# Shaping a minibinder for an ArnR1-like winged helix domain

How does a small helical protein grip a surface that is both charged and greasy? The site here mixes acidic side chains and lysines with aromatic and aliphatic patches. Covering nonpolar groups releases ordered water, but covering a charge is costly unless it finds a partner.

The target is an ArnR1-like winged helix-turn-helix domain-containing protein from a Thorarchaeota archaeon, and the sequence shown may be just one domain of it.

Target sequence: MSEKEKLYKAIERAGLGDGLIGRSHGLILEALTTGDFCKSEIFDKVKGKNYLTAPQQVIRATDQLVEIGAVKAVGKRKTEYAEIGEEEEVYSITDRGRILLEDLRAKFSTFER

Starting binder, 63 residues: SEEERRRARKLLRRVERQGDPEKLAYVVYRLIRFFANSDDPEDRRFLRYLIRRYAYLLRIIAQ

Here is the predicted structure of the unmutated complex.
């Protein structure tokens, strides 16, 4: 089974097949092509770029990308939230995530507004 | 805990000084989620304060 077939099977198993993977997921994947980042850093990179980049939407979209295997947790980092006793999970794009990003770029002329 | 609430207030003050309402909204949302599962009456009181104090940001987020 190809990685692309595995990707779309994972999307269907997660219940995300009816266009629920969209521009915000593309923005997150693009951010993660430039480095490994935690959710707060991803939010800082994508905030204000389209109407689907509110905090809940970015957090949820990142978790969805992890669920389908497009993004994986690779470590933990102390951030400004560490002042309340939290480390943040650090995320990396996977090969599956790069395939998804390519498909999203073919579907959308831009991920911004 | 009291220590967590104290740290949260310090974080909020710092982020408010930055003047970035999208960043502040992110921080407020994360703190609401952090305290939402607590059985501690003081944490629940602090959660109600966050919601009341920052309600204007929560309305703006849903543009």
């Amino acid at each position: 089974m190809s990685e692309k077939e595995k990707l779309y099977k994972a999307i269907e198993r997660a219940g995300l097949g009816d266009g629920l993977i969209g521009r915000s997921h593309g923005l997150i994947l693009e951010a993660l092509t430039t480095g490994d980042f935690c959710k707060s850093e991803i939010f800082d990179k994508v905030k204000g770029k389209n109407y689907l980049t509110a905090p809940q939407q970015v957090i949820r979209a990142t978790d969805q990308l992890v669920e389908i295997g497009a993004v994986k947790a690779v470590g933990k980092r102390k951030t400004e939230y560490a002042e309340i006793g939290e480390e943040e999970e650090v995320y990396s794009i996977t090969d599956r995530g790069r395939i998804l990003l390519e498909d999203l770029r073919a579907k959308f002329s831009t991920f911004e507004r | 805990s009291e220590e967590e609430r104290r740290r949260a207030r310090k974080l909020l003050r710092r982020v408010e000084r930055q003047g970035d309402p999208e960043k502040l909204a992110y921080v407020v949302y994360r703190l609401i989620r952090f305290f939402a599962n607590s059985d501690d009456p003081e944490d629940r009181r602090f959660l109600r304060y966050l919601i009341r104090r920052y309600a204007y940001l929560l309305r703006i987020i849903a543009q």

All structures and binding effects here are predictions from computer-built interfaces, not measurements. Each step applies one or more swaps to the best design so far and is judged against it.

## The middle of the binder's second helix

Step 1. I'd call K10R+L24A+R30K a predicted loser for binding the target. The binder's Lys10 and Leu24 have no steady target contact, while its Arg30 rests on target Tyr81 and forms a salt bridge with Glu88. Lysine keeps the charge but lacks arginine's flat guanidinium group, which may matter. The variant has no reliable pose, however, and any of the swaps could be responsible.

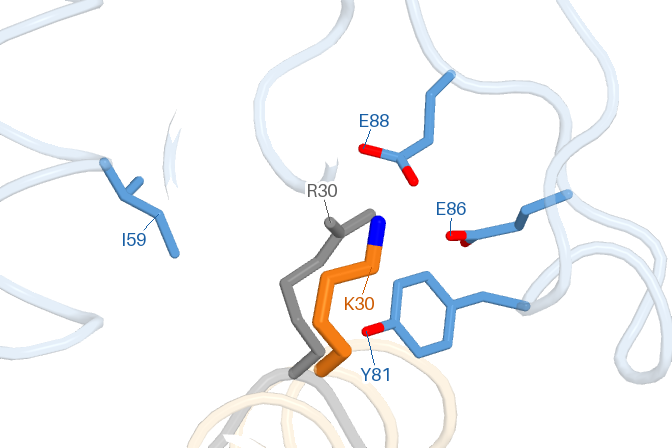
R30K near target Ile59, Tyr81, Glu86 and Glu88, with the old side chain gray, the new one orange and target residues blue. Throughout, dashed lines are the polar contacts of just the one model drawn; the text follows the consensus of the predictions, so the two can differ.

Step 2. For the Y26S variant, predicted binding deteriorates sharply. The binder's Tyr26 lies against target Ser40, Phe43, Pro55, Ile59 and Tyr81, and hydrogen-bonds to the Ser40 backbone. Serine offers a hydroxyl with neither the reach nor the ring. No convincing complex emerges, presumably because this largely nonpolar hollow is left empty.

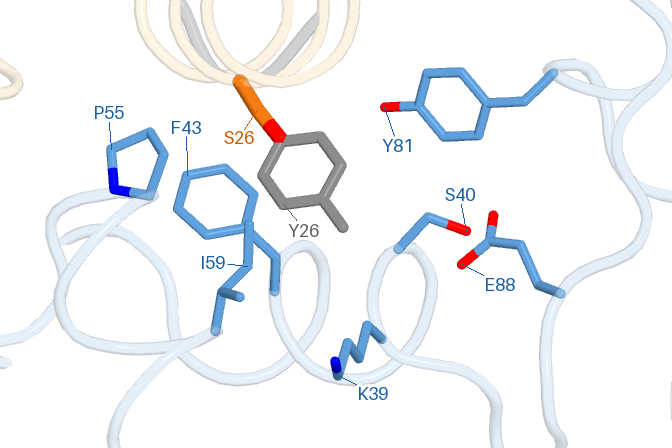
Y26S laid onto the earlier design's pose, among target Ser40, Phe43, Pro55, Ile59 and Tyr81.

Step 3. R30N in the binder: likely a poorer binder than the best design so far, by prediction. Asparagine is short and neutral, so it is ill equipped to replace arginine's packing on target Tyr81 or its salt bridge to Glu88. The pose becomes uncertain, suggesting that these contacts help hold the starting design in place.

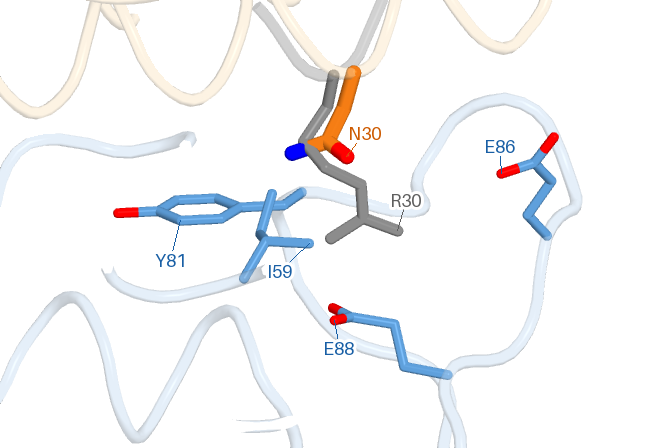
R30N beside target Ile59, Tyr81, Glu86 and Glu88.

Step 4. Under R7L+Y26V+Y29H+R30V, interaction with the target is predicted to be strongly disfavoured. Besides changing binder positions 26 and 30, this removes Arg7, which hydrogen-bonds to the backbone of target Glu83 and touches Ile84. It also replaces binder Tyr29, which covers target Pro55, Gln56 and Ile59. Every replacement is smaller, and no dependable pose remains to help divide the blame.

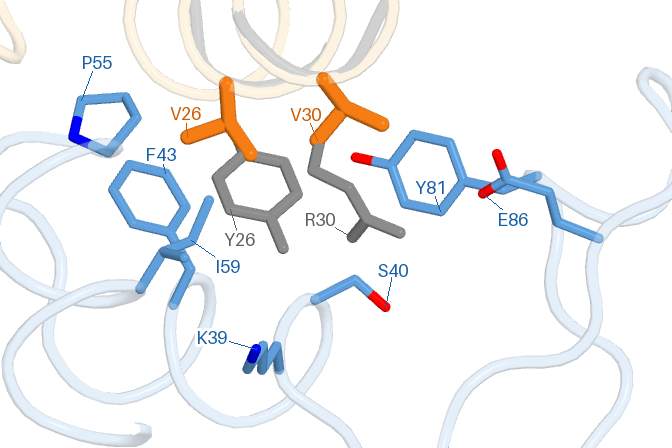
Y26V+R30V laid onto the earlier design's pose, near target Phe43, Pro55, Ile59 and Tyr81.

Step 5. Modelled binding under R7K+Y26D+R30Y is severely impaired, and the binder has no clear placement. Aspartate would bring a charge into the hollow that binder Tyr26 fills, while tyrosine at 30 cannot form a salt bridge with target Glu88. Both are plausible causes, though the lysine at 7 may contribute too.

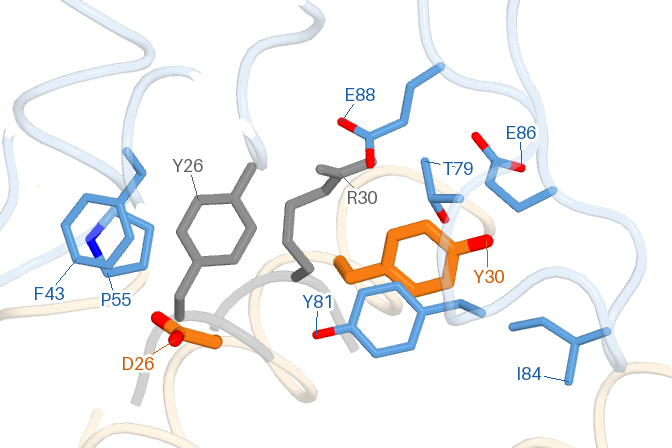
Y26D+R30Y with target Phe43, Pro55, Tyr81, Ile84, Glu86 and Glu88.

## Around the target's Phe43 and Lys47

Step 6. For the E22R variant, we'd expect binding to be stronger than that of the best design so far. The binder's Glu22 packs against target Phe43 and Lys47 without forming a salt bridge. Arginine keeps these contacts and extends to Gly48. Since it succeeds beside a lysine, surface coverage seems to matter more here than complementary charge. E22R is carried forward.

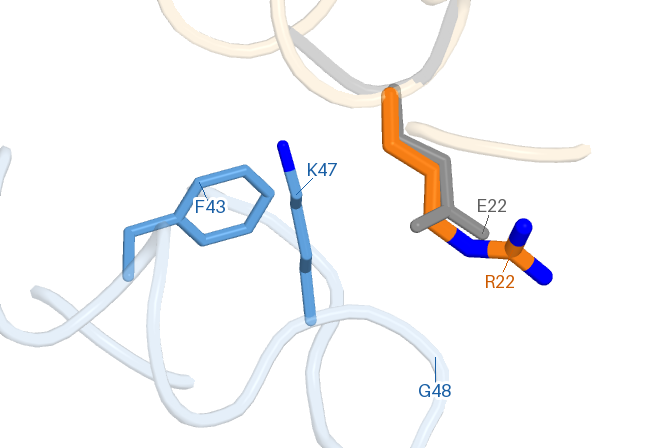
E22R against target Phe43, Lys47 and Gly48.

Step 7. I'd call Y26W+R30K+I60K a heavy loser in predicted binding. The binder's Tyr26 still fills its hollow, Arg30 now pairs with target Glu86 as well as Glu88, and Ile60 has no steady target contact. The variant yields no trustworthy pose, so the larger ring's effect cannot be separated from those of the new lysines.

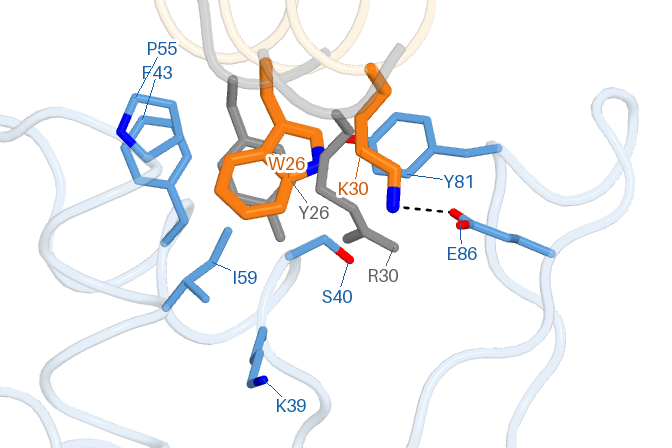
Y26W+R30K near target Ser40, Phe43, Pro55, Ile59, Tyr81 and Glu86.

Step 8. For Y26V, now tested alone, modelled binding deteriorates greatly and the placement is again unresolved. Valine is nonpolar, but probably too short to span from target Phe43 to Pro55 and Ile59, and it cannot replace the hydrogen bond to Ser40. Hydrophobicity alone appears insufficient here.

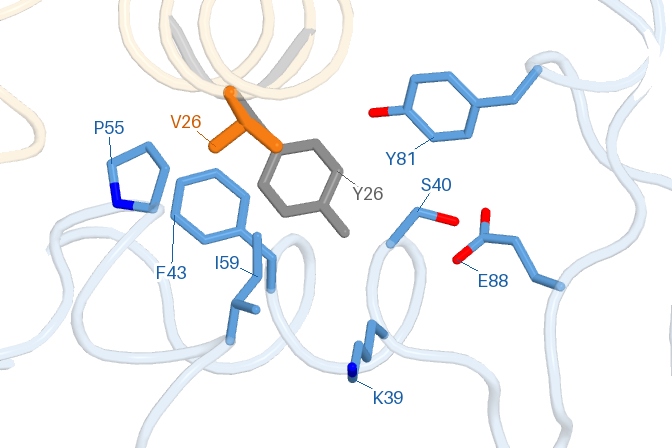
Y26V laid onto the earlier design's pose, facing target Ser40, Phe43, Pro55, Ile59 and Tyr81.

Step 9. K23M in the binder: predicted to bind better than the best design so far. The binder's Lys23 forms salt bridges with target Asp44 and Glu80. Methionine gives these up and packs against Phe43, Asp44, Lys47 and Tyr81. Exposed salt bridges often repay little of their desolvation cost, so nonpolar packing may be the better bargain. K23M is kept, although binder Asp20 now sits near the like-charged target Asp44.

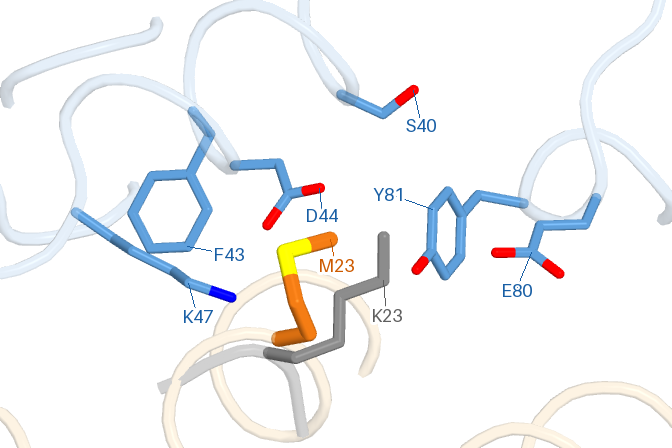
K23M among target Phe43, Asp44, Lys47, Glu80 and Tyr81.

## The target's Glu80 loop and Pro55 patch

Step 10. Under Q18W+L31F, the interaction is expected to be disfavoured. The binder's Gln18 hydrogen-bonds to target Glu80 and Tyr81, whereas tryptophan finds no lasting contact. Phenylalanine at 31 keeps leucine's contact with target Ile84 and adds Glu83, but binder Val15 loses Tyr81. The lost hydrogen bonds are a reasonable suspect, though neither swap is tested alone.

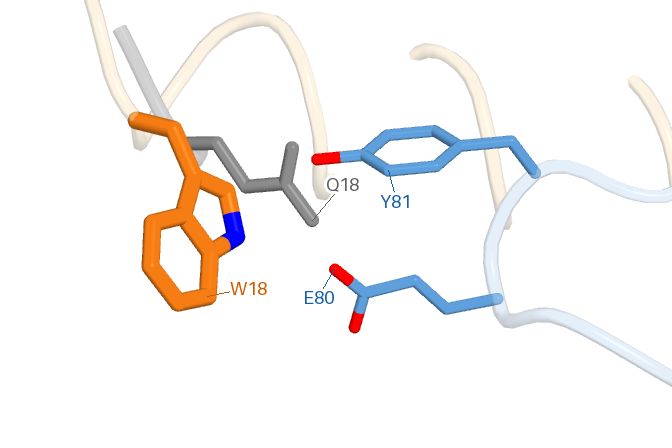
Q18W beside target Glu80 and Tyr81.

Step 11. Predicted binding under Y29M is badly impaired, with no credible pose. The binder's Tyr29 lays a broad, rigid ring over target Pro55, Gln56 and Ile59. Aromatic rings pack well on proline, and a slim, flexible methionine probably cannot supply the same surface.

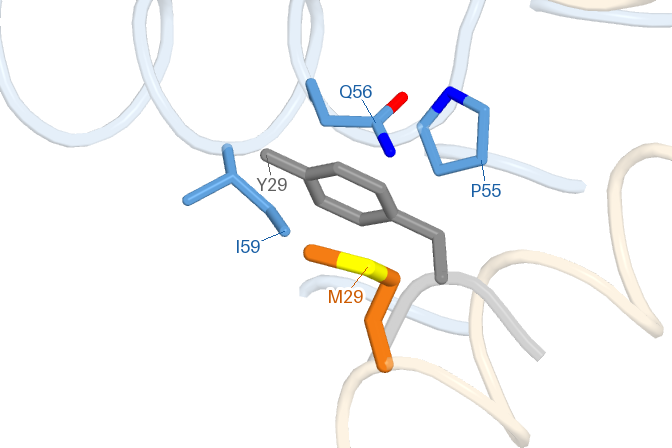
Y29M facing target Pro55, Gln56 and Ile59.

Step 12. For Q18R+L58M, we'd expect stronger binding than for the best design so far. Arginine at binder position 18 retains a hydrogen bond to target Tyr81 and turns the Glu80 contact into a salt bridge. Methionine at 58 reaches target Pro55, where leucine has no steady contact. Either could account for the gain, and both are carried forward.

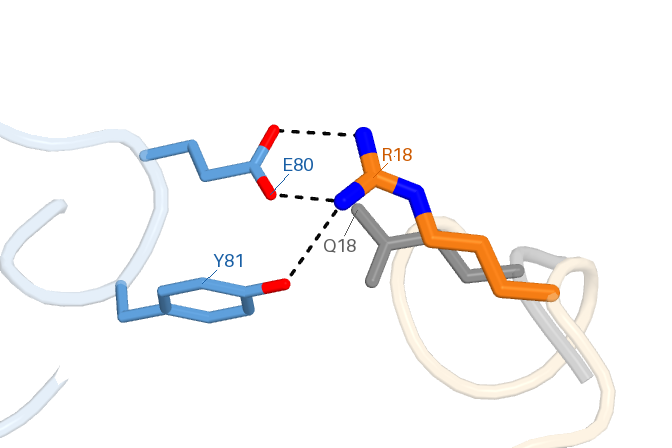
Q18R with target Glu80 and Tyr81.

## The edges of the interface

Step 13. I'd call R22Y+F34K+I60E+A62N a predicted winner. Tyrosine at binder position 22 covers target Phe43, Lys47 and Gly48 as arginine does, but without placing a positive charge beside the lysine. Lysine at 34 trades phenylalanine's packing on target Ile84 for salt bridges with Glu83 and Glu86. Positions 60 and 62 have no steady target contact before or after.

Elsewhere, binder Leu11 and Arg14 gain contacts with target Ala82, and binder Tyr26 with target Lys39. The credit cannot be divided, and all four swaps stay.

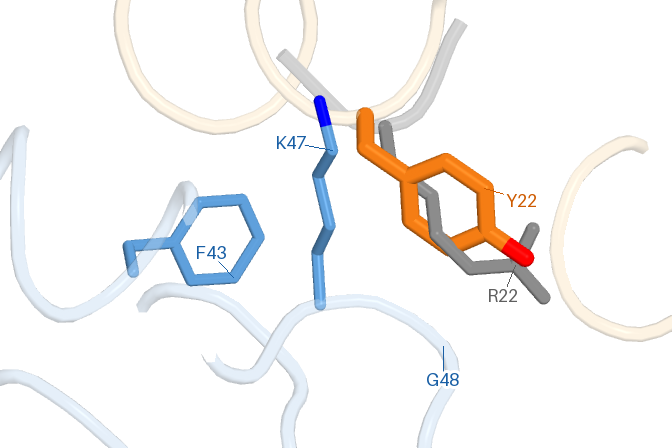
R22Y against target Phe43, Lys47 and Gly48.

Step 14. For the E4D variant, predicted binding persists essentially unchanged. Either acid at binder position 4 only grazes target Glu83. Binder Arg7 gains a hydrogen bond to the target's Ile84 backbone and a salt bridge to Glu86, while binder Lys34 loses its own bridge to Glu86. These shifts may roughly cancel, and the swap is not kept.

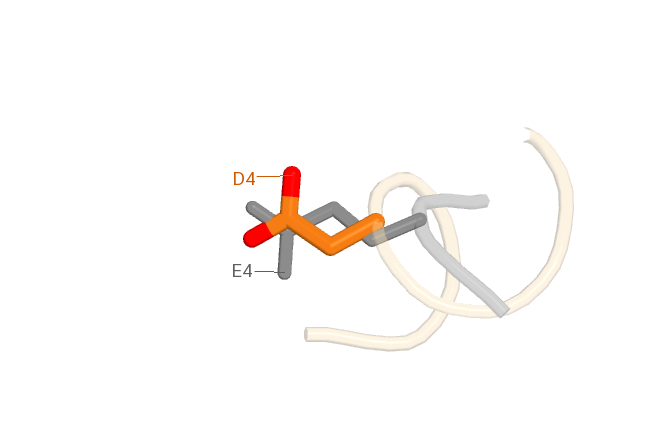
E4D, with no target residue close enough to be drawn.

Step 15. D20S in the binder: expected to bind less well than the best design so far. Serine in this binder loop removes the like-charge approach to target Asp44, but also the salt bridge to Lys47, which it only brushes. New hydrogen bonds from binder Arg7 to target Ile84 and from binder Tyr54 to target Gln56 apparently do not compensate. Asp20 stays, its attraction seemingly worth the repulsion.

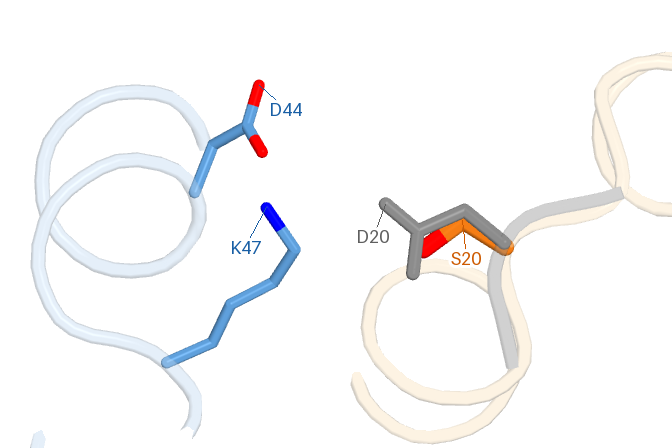
D20S near target Asp44 and Lys47.

## The hollow beside the target's Ile59

Step 16. Under Y26W+R30I+A55N, interaction with the target is predicted to be favoured. Tryptophan at binder position 26 loses tyrosine's hydrogen bond but lays a larger ring against the same target residues: Lys39, Ser40, Phe43, Pro55 and Ile59. Binder Arg30 by now has no salt bridge and only packs on target Ile59, which isoleucine scarcely reaches. Position 55 of the binder has no steady contact either way.

Binder Ala8 gains a backbone hydrogen bond to target Glu83, binder Tyr22 reaches target Thr53, and binder Met58 moves from Pro55 to Thr53. All three swaps are kept, with none isolated as the cause. The contrast with step 7 suggests that tryptophan's fit depends on the surrounding sequence.

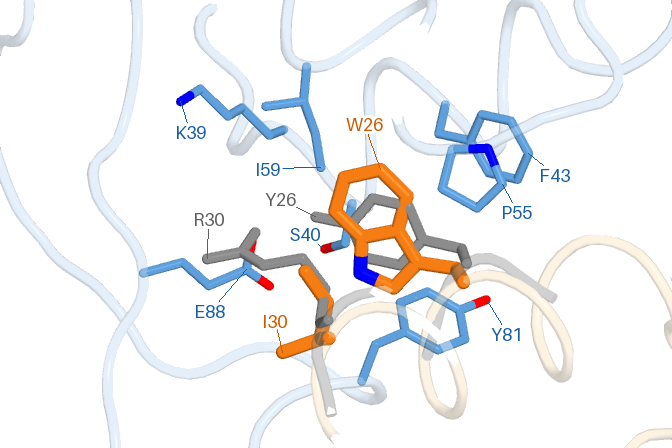
Y26W+R30I among target Lys39, Ser40, Phe43, Pro55, Ile59 and Tyr81.

## The whole interface

The design from step 16 is the best overall, with a confidently modelled interface and far better predicted binding than the start.

Final binder: SEEERRRARKLLRRVERRGDPYMLAWVVYILIRKFANSDDPEDRRFLRYLIRRYNYLMREINQ

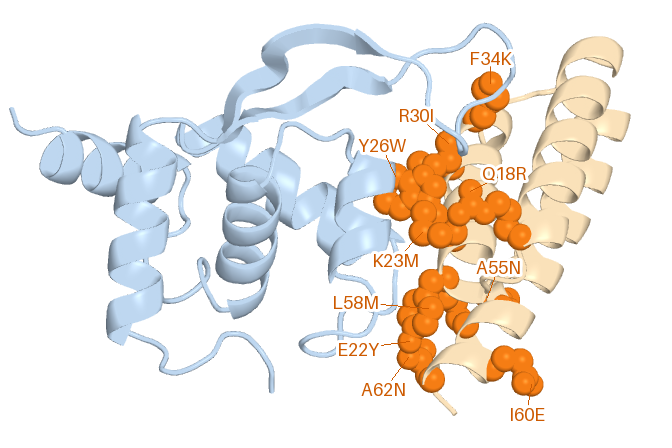
The final complex, with the target pale blue, the binder pale orange and side chains that differ from the start as orange spheres.

The predictions favor an aromatic centre. Binder position 26 wants a large ring, tyrosine or in the right setting tryptophan, against target Phe43, Pro55 and Ile59. Position 29 favors tyrosine over target Pro55 and Gln56. Next to these, methionine at 23 and a large side chain at 22 cover the target's Phe43 region.

Around the edges, the favored designs pair charges: binder Asp20 with target Lys47, binder Arg18 with target Glu80, and binder Lys34 with target Glu83 and Glu86, though the latter two arrive alongside other swaps. Binder Arg30 seems useful while it has an acidic partner, and replaceable later.

The predictions argue against small side chains at 26, methionine at 29, and giving up Asp20's salt bridge merely to relieve a nearby repulsion.